A binder at this site on a DUF4087 domain-containing protein from Alphaproteobacteria faces a mixed surface, where aromatic and aliphatic side chains lie among polar and charged groups. The chemical problem is to cover the oily parts without leaving polar groups cut off from both water and a partner.

Target sequence: MKGALLAMAVGLLAATSAGAAENRCGWYVNPTPGNWYLTDRDGDWWMRSQGGMEAEGFDNAPAFDEKQYVKLQPNGYGYGCACLSVDTDAANGNITRIYSGKILPLSRCRNDKALKKPE

Starting nanobody: EVQLVESGGGVVQPGGSLRLSCAASGSISSFLLLAWYRQAPGKQRELVALILSSGRTKSADSVKGRFTISRVNAKDTVYLQMNSLRPEDTALYYCYMLRWGGDDLRAYWGQGTLVTVSS

Predicted complex (target, then binder):
Amino acid sequence: MKGALLAMAVGLLAATSAGAAENRCGWYVNPTPGNWYLTDRDGDWWMRSQGGMEAEGFDNAPAFDEKQYVKLQPNGYGYGCACLSVDTDAANGNITRIYSGKILPLSRCRNDKALKKPE
Amino acid sequence: EVQLVESGGGVVQPGGSLRLSCAASGSISSFLLLAWYRQAPGKQRELVALILSSGRTKSADSVKGRFTISRVNAKDTVYLQMNSLRPEDTALYYCYMLRWGGDDLRAYWGQGTLVTVSS
């Protein structure tokens, strides 16, 4: 059967987008020491875990802006809204490399209906 | 205002199993992240396992293959099945929920349940 040849040239070209940096915007969360992730319209993207995975270039991740930051605990740790330029591993839900990022006003994420919220 | 109550901790021998339960006093339907953390004496609290609203789970490398997080939405309950327990798993285990409360995420911690693995 000839079916195996039909998709090779075209279907594999879609995978080349994995080599280009992605711009991902959403909730940028540091809930506890050493654990960082981004949750955006497409899913959840782990950036660093304590004693485990750390994205290349994690030092390029933006520092929280005090005015655009919500504390989850009295002693720190919290979240904001950010856009990050990254590489991802979608199969595992990981950010593999961080090129840059910027903190956004919290309203950008609060008003973004594509970000999952209950009713 | 949501309370999380853990149960199921206790003393077990190495190689044993325990199942931890975390009952929420309110709905967990608006959660972004449900998790188990643990804290051994003299150490920082660390992530053990989590489940995201998407259903994706992640586990710390130290427990991967031995611990499984799950949830039962109808019961507003999160579980941690712990198999092949080791002495280094001895810790106070906390249930954690990050959920929407209006326009903001809120973090909720249980008071913890003690797991001791010793002969």

Every structure and change in binding here comes from computation, with nothing measured. Numbering runs sequentially along each chain and follows no antibody scheme. All swaps are in the binder, and each variant builds on the running best, initially the starting nanobody.

## Variant 1

How does predicted affinity change with L32N+L33I+D104G?

It falls steeply. In the starting binder, CDR1's L32 rests against target T39 and L33 against target Y37 and W46, while CDR3's D104 forms a salt bridge with target R110. The variant cannot be placed reliably, and no single swap can be blamed.

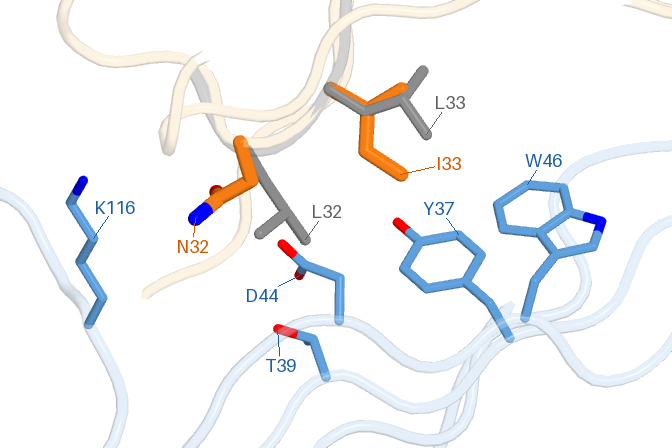
L33I and L32N overlaid on the earlier pose, with old side chains gray, new ones orange, and target residues, including Y37, T39 and W46, blue. Dashes in these pictures mark polar contacts in a single prediction; the text follows the consensus of the predictions, so the two can differ.

## Variant 2

Would L105F likely compromise the binder's hold?

Yes, the predicted hold weakens greatly. L105 in CDR3 lies against target Y79 and hydrogen-bonds to it through the backbone. A rigid ring may not fit there, though the variant yields no dependable structure to check.

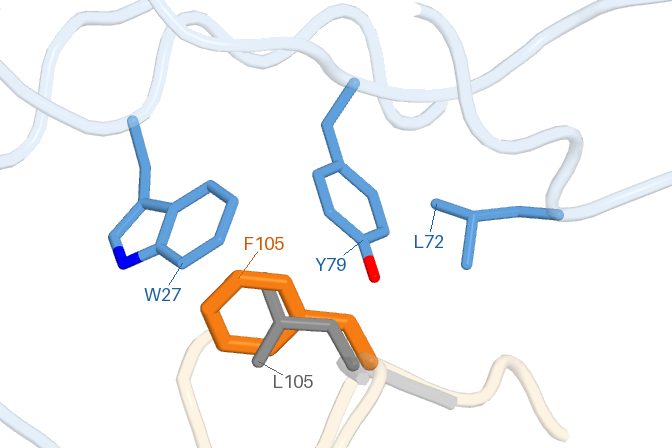
L105F beside target W27, L72 and Y79.

## Variant 3

True or false: relative to the running best, R56F would favor binding?

False; predicted binding is about the same. R56 in CDR2 contacts target G93, and phenylalanine also reaches target N92. The extra contact brings no evident gain, so arginine stays.

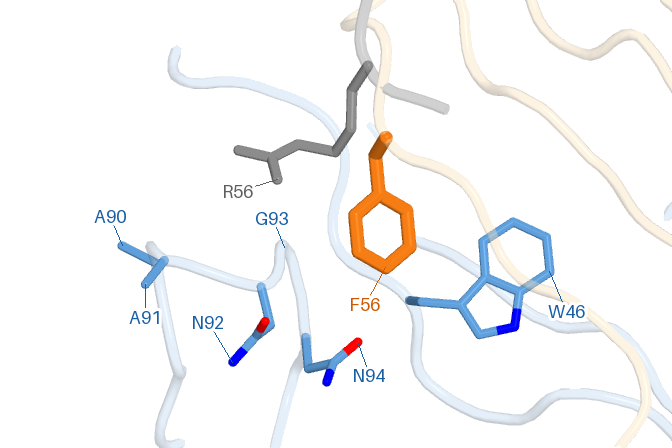
R56F beside target W46 and A90 through N94.

## Variant 4

Does L33Y+R56Y+W100F leave predicted binding unchanged?

No, it drops sharply. All three loops change: L33 beside target Y37 and W46, R56 beside target G93, and W100 against target W27, K117 and P118. Crowding or lost ring surface could contribute, but the new arrangement is uncertain.

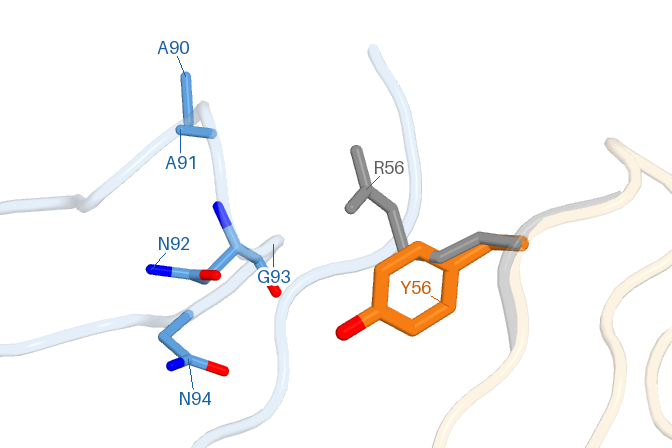
R56Y overlaid on the earlier pose, near target A90 through N94.

## Variant 5

What happens to predicted affinity with D103N?

It falls. D103 in CDR3 forms a salt bridge with target K117, whereas asparagine only grazes target Y79 and R110. The two side chains are similar in size, which points to the lost charge.

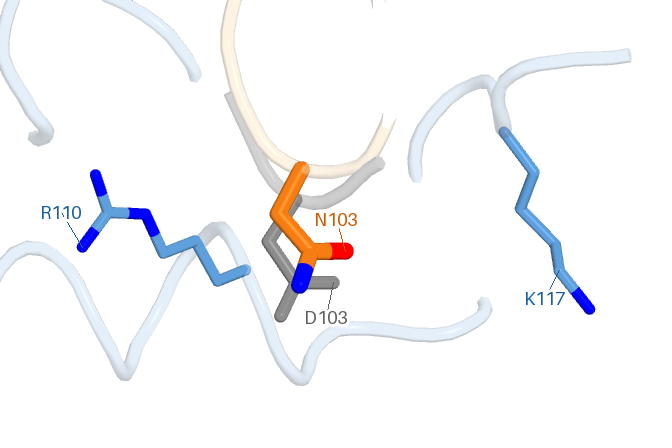
D103N with target R110 and K117.

## Variant 6

Is L32I likely to loosen the hold?

Yes, the modelled hold weakens. L32 touches target T39, and with isoleucine no trustworthy pose emerges. Isoleucine is comparably oily but branches nearer the backbone, so shape may matter here.

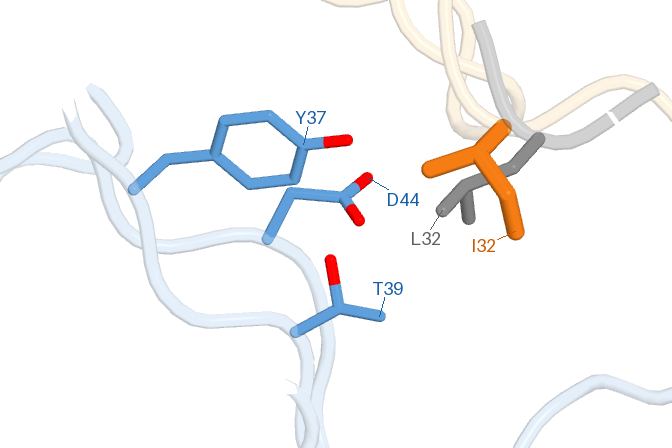
L32I near target Y37, T39 and D44.

## Variant 7

True or false: S30Y+D104S+A107G would favor binding?

False; it is predicted to disfavor binding strongly. Beforehand, S30 skims target P118, D104 pairs with target R110, and A107 meets target L72. Losing a charge and a methyl group could hurt, but an uncertain pose leaves the cause open.

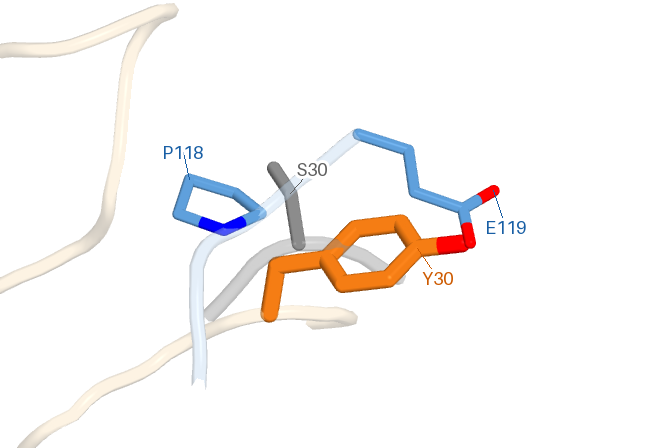
S30Y near target P118 and E119.

## Variant 8

Does computed binding stay the same with L50K+Y96F+A107L?

No, it goes up, and this becomes the running best. In CDR2, K50 keeps leucine's contact with target W46 and hydrogen-bonds to target S49. In CDR3, F96 settles against target T32, whereas tyrosine only brushes target P31 and L72, and L107 extends alanine's contact with target L72 to Q73.

Elsewhere, binder S53 gains hydrogen bonding to target D44, while binder L33, R56 and K58 lose packing against target Y37, G93 and W46, respectively. This variant alone cannot apportion the credit.

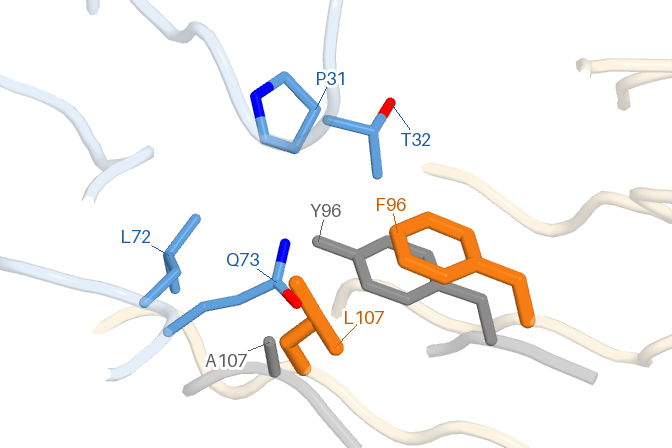
A107L and Y96F with target P31, T32, L72 and Q73.

## Variant 9

How does predicted affinity respond to L52F?

It rises, and the swap is carried forward. L52 in CDR2 touches target D44 and W46; phenylalanine keeps both and adds target Y37. The broader ring probably fits this aromatic patch more fully. Binder R56 also regains target G93.

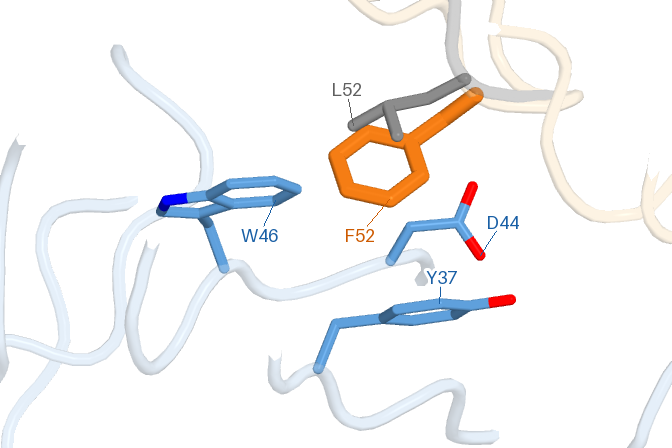
L52F beside target Y37, D44 and W46.

## Variant 10

Would L33N+S53L+R56F likely compromise the hold?

Yes, the predicted hold slackens. N33 turns a marginal contact with target Y37 into a hydrogen bond, and position 53 scarcely reaches target D44 either way. F56 stays against target N92 and G93 but loses arginine's hydrogen bond to the target's A90 backbone. A new hydrogen bond does not ensure a net gain.

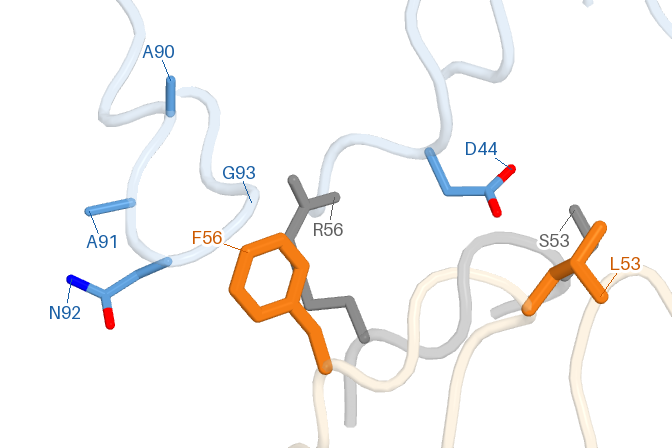
R56F and S53L with target D44 and A90 through G93.

## Variant 11

True or false: relative to the running best, F96Y would favor binding?

False; predicted binding is far weaker. F96 sits against target T32, while tyrosine makes only glancing contact with target P31 and T32. This reversal isolates a hydroxyl, which may crowd the site or be costly to strip of water.

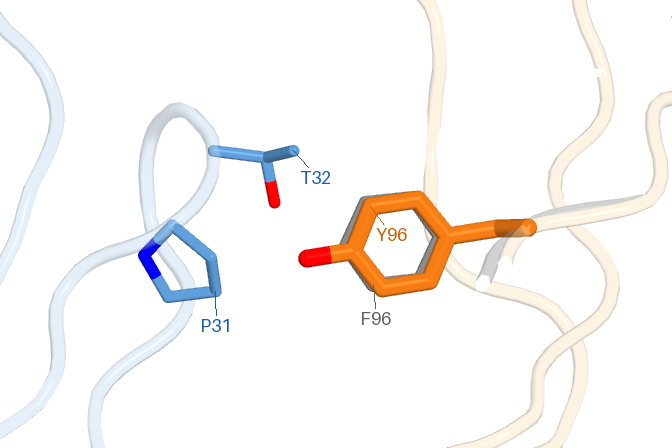
F96Y beside target P31 and T32.

## Variant 12

Does L107A leave modelled binding unchanged?

No, it goes down. Alanine retains target L72 but loses Q73, suggesting that leucine's longer reach is useful.

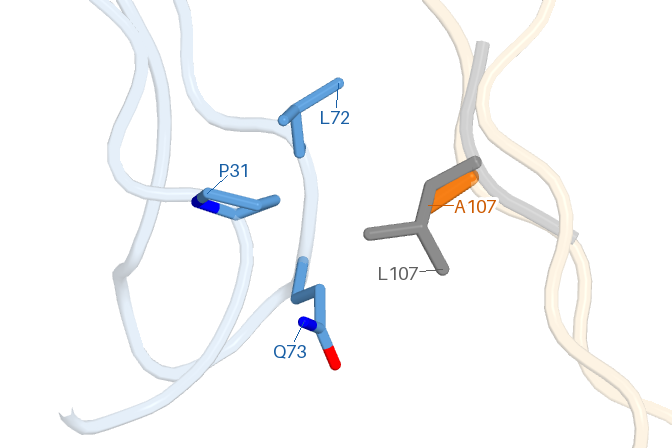
L107A near target P31, L72 and Q73.

## Variant 13

What does S54A+R56E+F96H do to predicted affinity?

It lowers it greatly. Position 54 has no stable target contact before or after. E56 hydrogen-bonds to the target's G93 backbone but gives up arginine's bond to target A90 and packing against N92 and G93. H96 largely loses target T32. That position's sensitivity makes it a suspect, though the swaps are not separated.

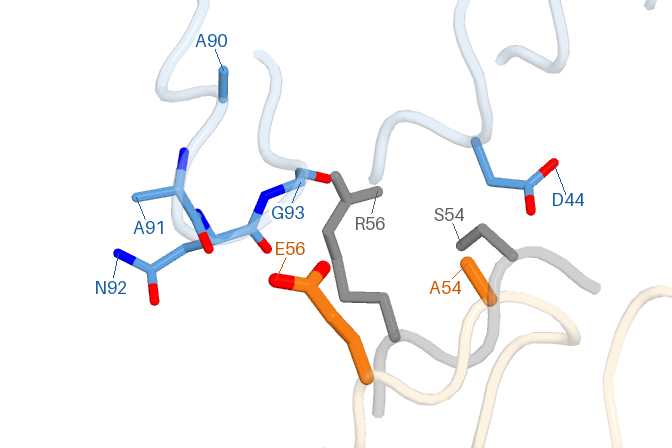
R56E and S54A with target D44 and A90 through G93.

## Variant 14

Is D103P likely to weaken the hold?

Yes, a weaker hold is predicted. The salt bridge to target K117 disappears, and proline merely brushes target W27 and R110. Proline also constrains the backbone, but the missing charge would explain both this result and D103N.

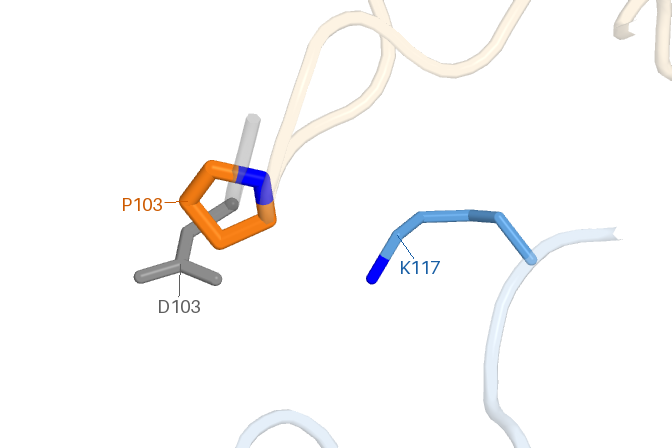
D103P with target K117.

## Variant 15

True or false: K58N would favor binding?

False; computed binding is essentially unaffected, and lysine stays. This CDR2 position loses its hydrogen bond to target N94 with no lasting replacement, and binder L98 loses target Y37. Both contacts seem dispensable here.

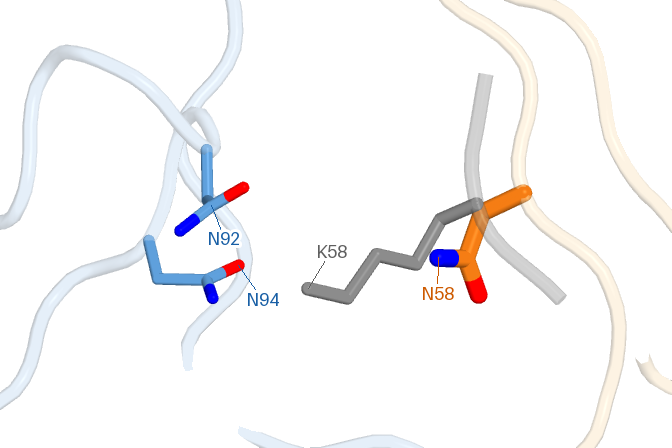
K58N near target N92 and N94.

## Variant 16

Is predicted binding unchanged by L32S+D104S+L107H?

No, it plunges. The swaps replace L32 against target Y37 and T39, D104 paired with target R110, and L107 against target L72 and Q73. Any of them could matter, and no reliable pose settles which.

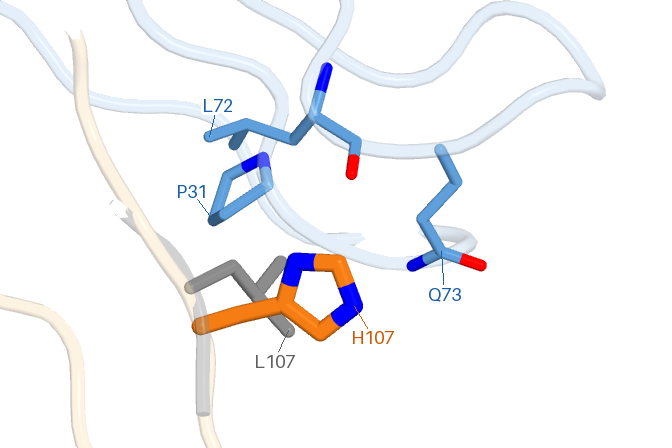
L107H near target P31, L72 and Q73.

## Variant 17

How does L105F change predicted affinity in the present running best?

It falls steeply again. L105 now contacts target V29 as well as Y79, keeping its backbone hydrogen bond. Phenylalanine once more leaves the pose unresolved, consistent with limited room in both backgrounds.

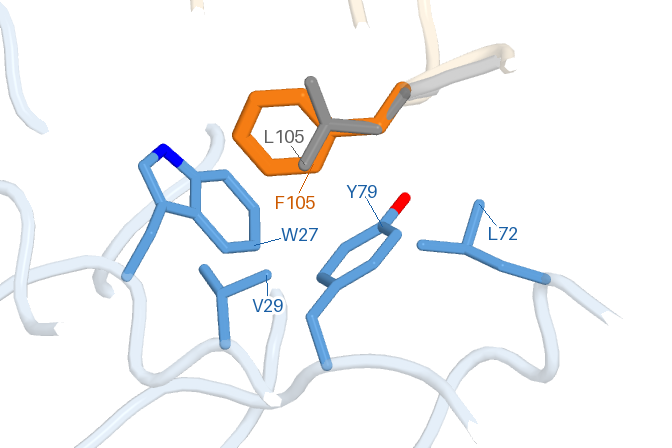
L105F among target W27, V29, L72 and Y79.

## Variant 18

Would K50L likely compromise the hold?

Unlikely; the predicted hold tightens, giving a new running best. Both residues lie against target W46, and lysine's earlier bond to target S49 is already absent. Leucine probably covers the ring without the cost of partly burying a charge. Binder S54 also gains a hydrogen bond to target D44, while binder L98 loses target Y37. A successful combination can thus include a swap worth undoing.

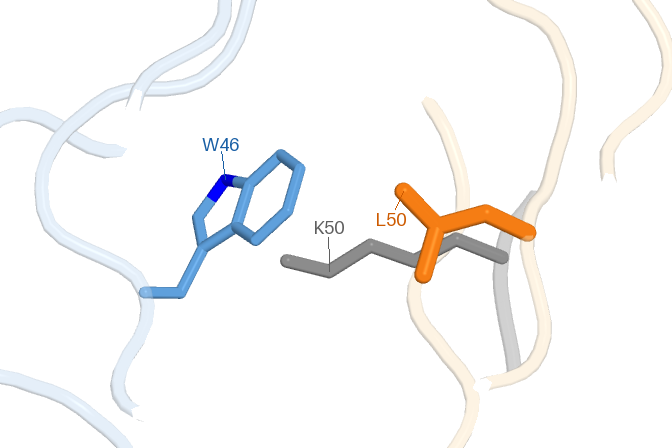
K50L beside target W46.

## Variant 19

True or false: relative to the running best, L107N would favor binding?

False; predicted binding suffers badly. Asparagine keeps target L72 but loses Q73, as alanine does. Placing a polar amide against the oily L72 may add a further penalty.

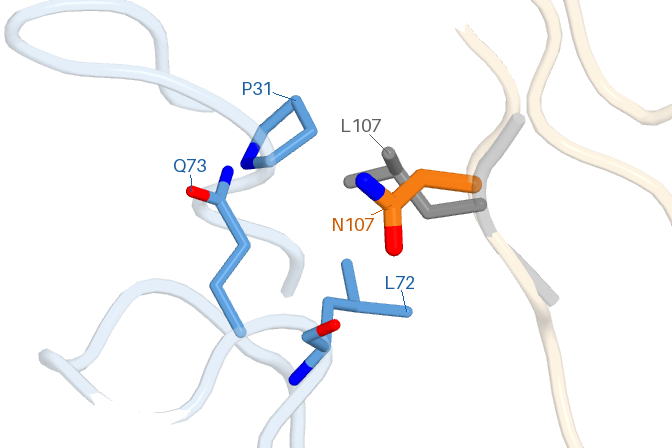
L107N near target P31, L72 and Q73.

## What this target wants

The overall best is variant 18, which carries L52F+Y96F+A107L and is predicted to bind far better than the start.

Final sequence: EVQLVESGGGVVQPGGSLRLSCAASGSISSFLLLAWYRQAPGKQRELVALIFSSGRTKSADSVKGRFTISRVNAKDTVYLQMNSLRPEDTALYYCFMLRWGGDDLRLYWGQGTLVTVSS

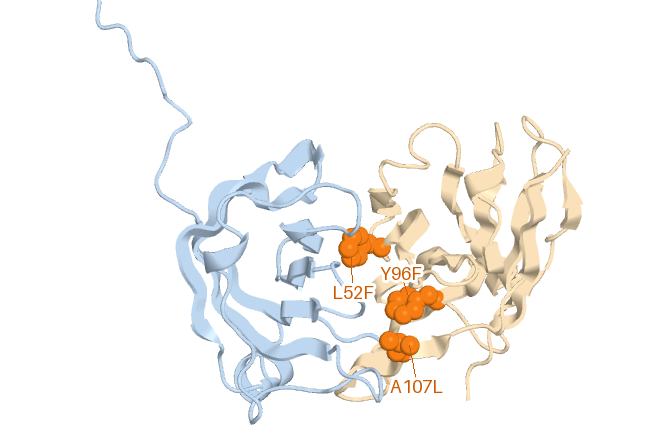
The final complex, with the target pale blue, the binder pale orange, and the side chains of L52F+Y96F+A107L as orange spheres.

The predictions favor nonpolar side chains matched to each patch. These are phenylalanine at binder position 52 against target Y37 and W46, leucine at 50 against target W46, phenylalanine at 96 against target T32, and leucine at 107 across target L72 and Q73. They also favor keeping binder L32 by target T39 and binder L105 by target Y79.

Aspartate is preferred at binder position 103, near the target's basic residues, although in the final model it rests against target R110 and no longer pairs with K117. Binder D104 forms a salt bridge with target R110 and seems worth keeping, but it is never changed alone. Binder positions 56 and 58 appear more tolerant, accepting phenylalanine and asparagine, respectively.

In the binder, the predictions argue against lysine at 50, a ring hydroxyl at 96, a small or polar residue at 107, and loss of the charge at 103. Oiliness alone is not enough, since they also disfavor isoleucine at 32 and phenylalanine at 105.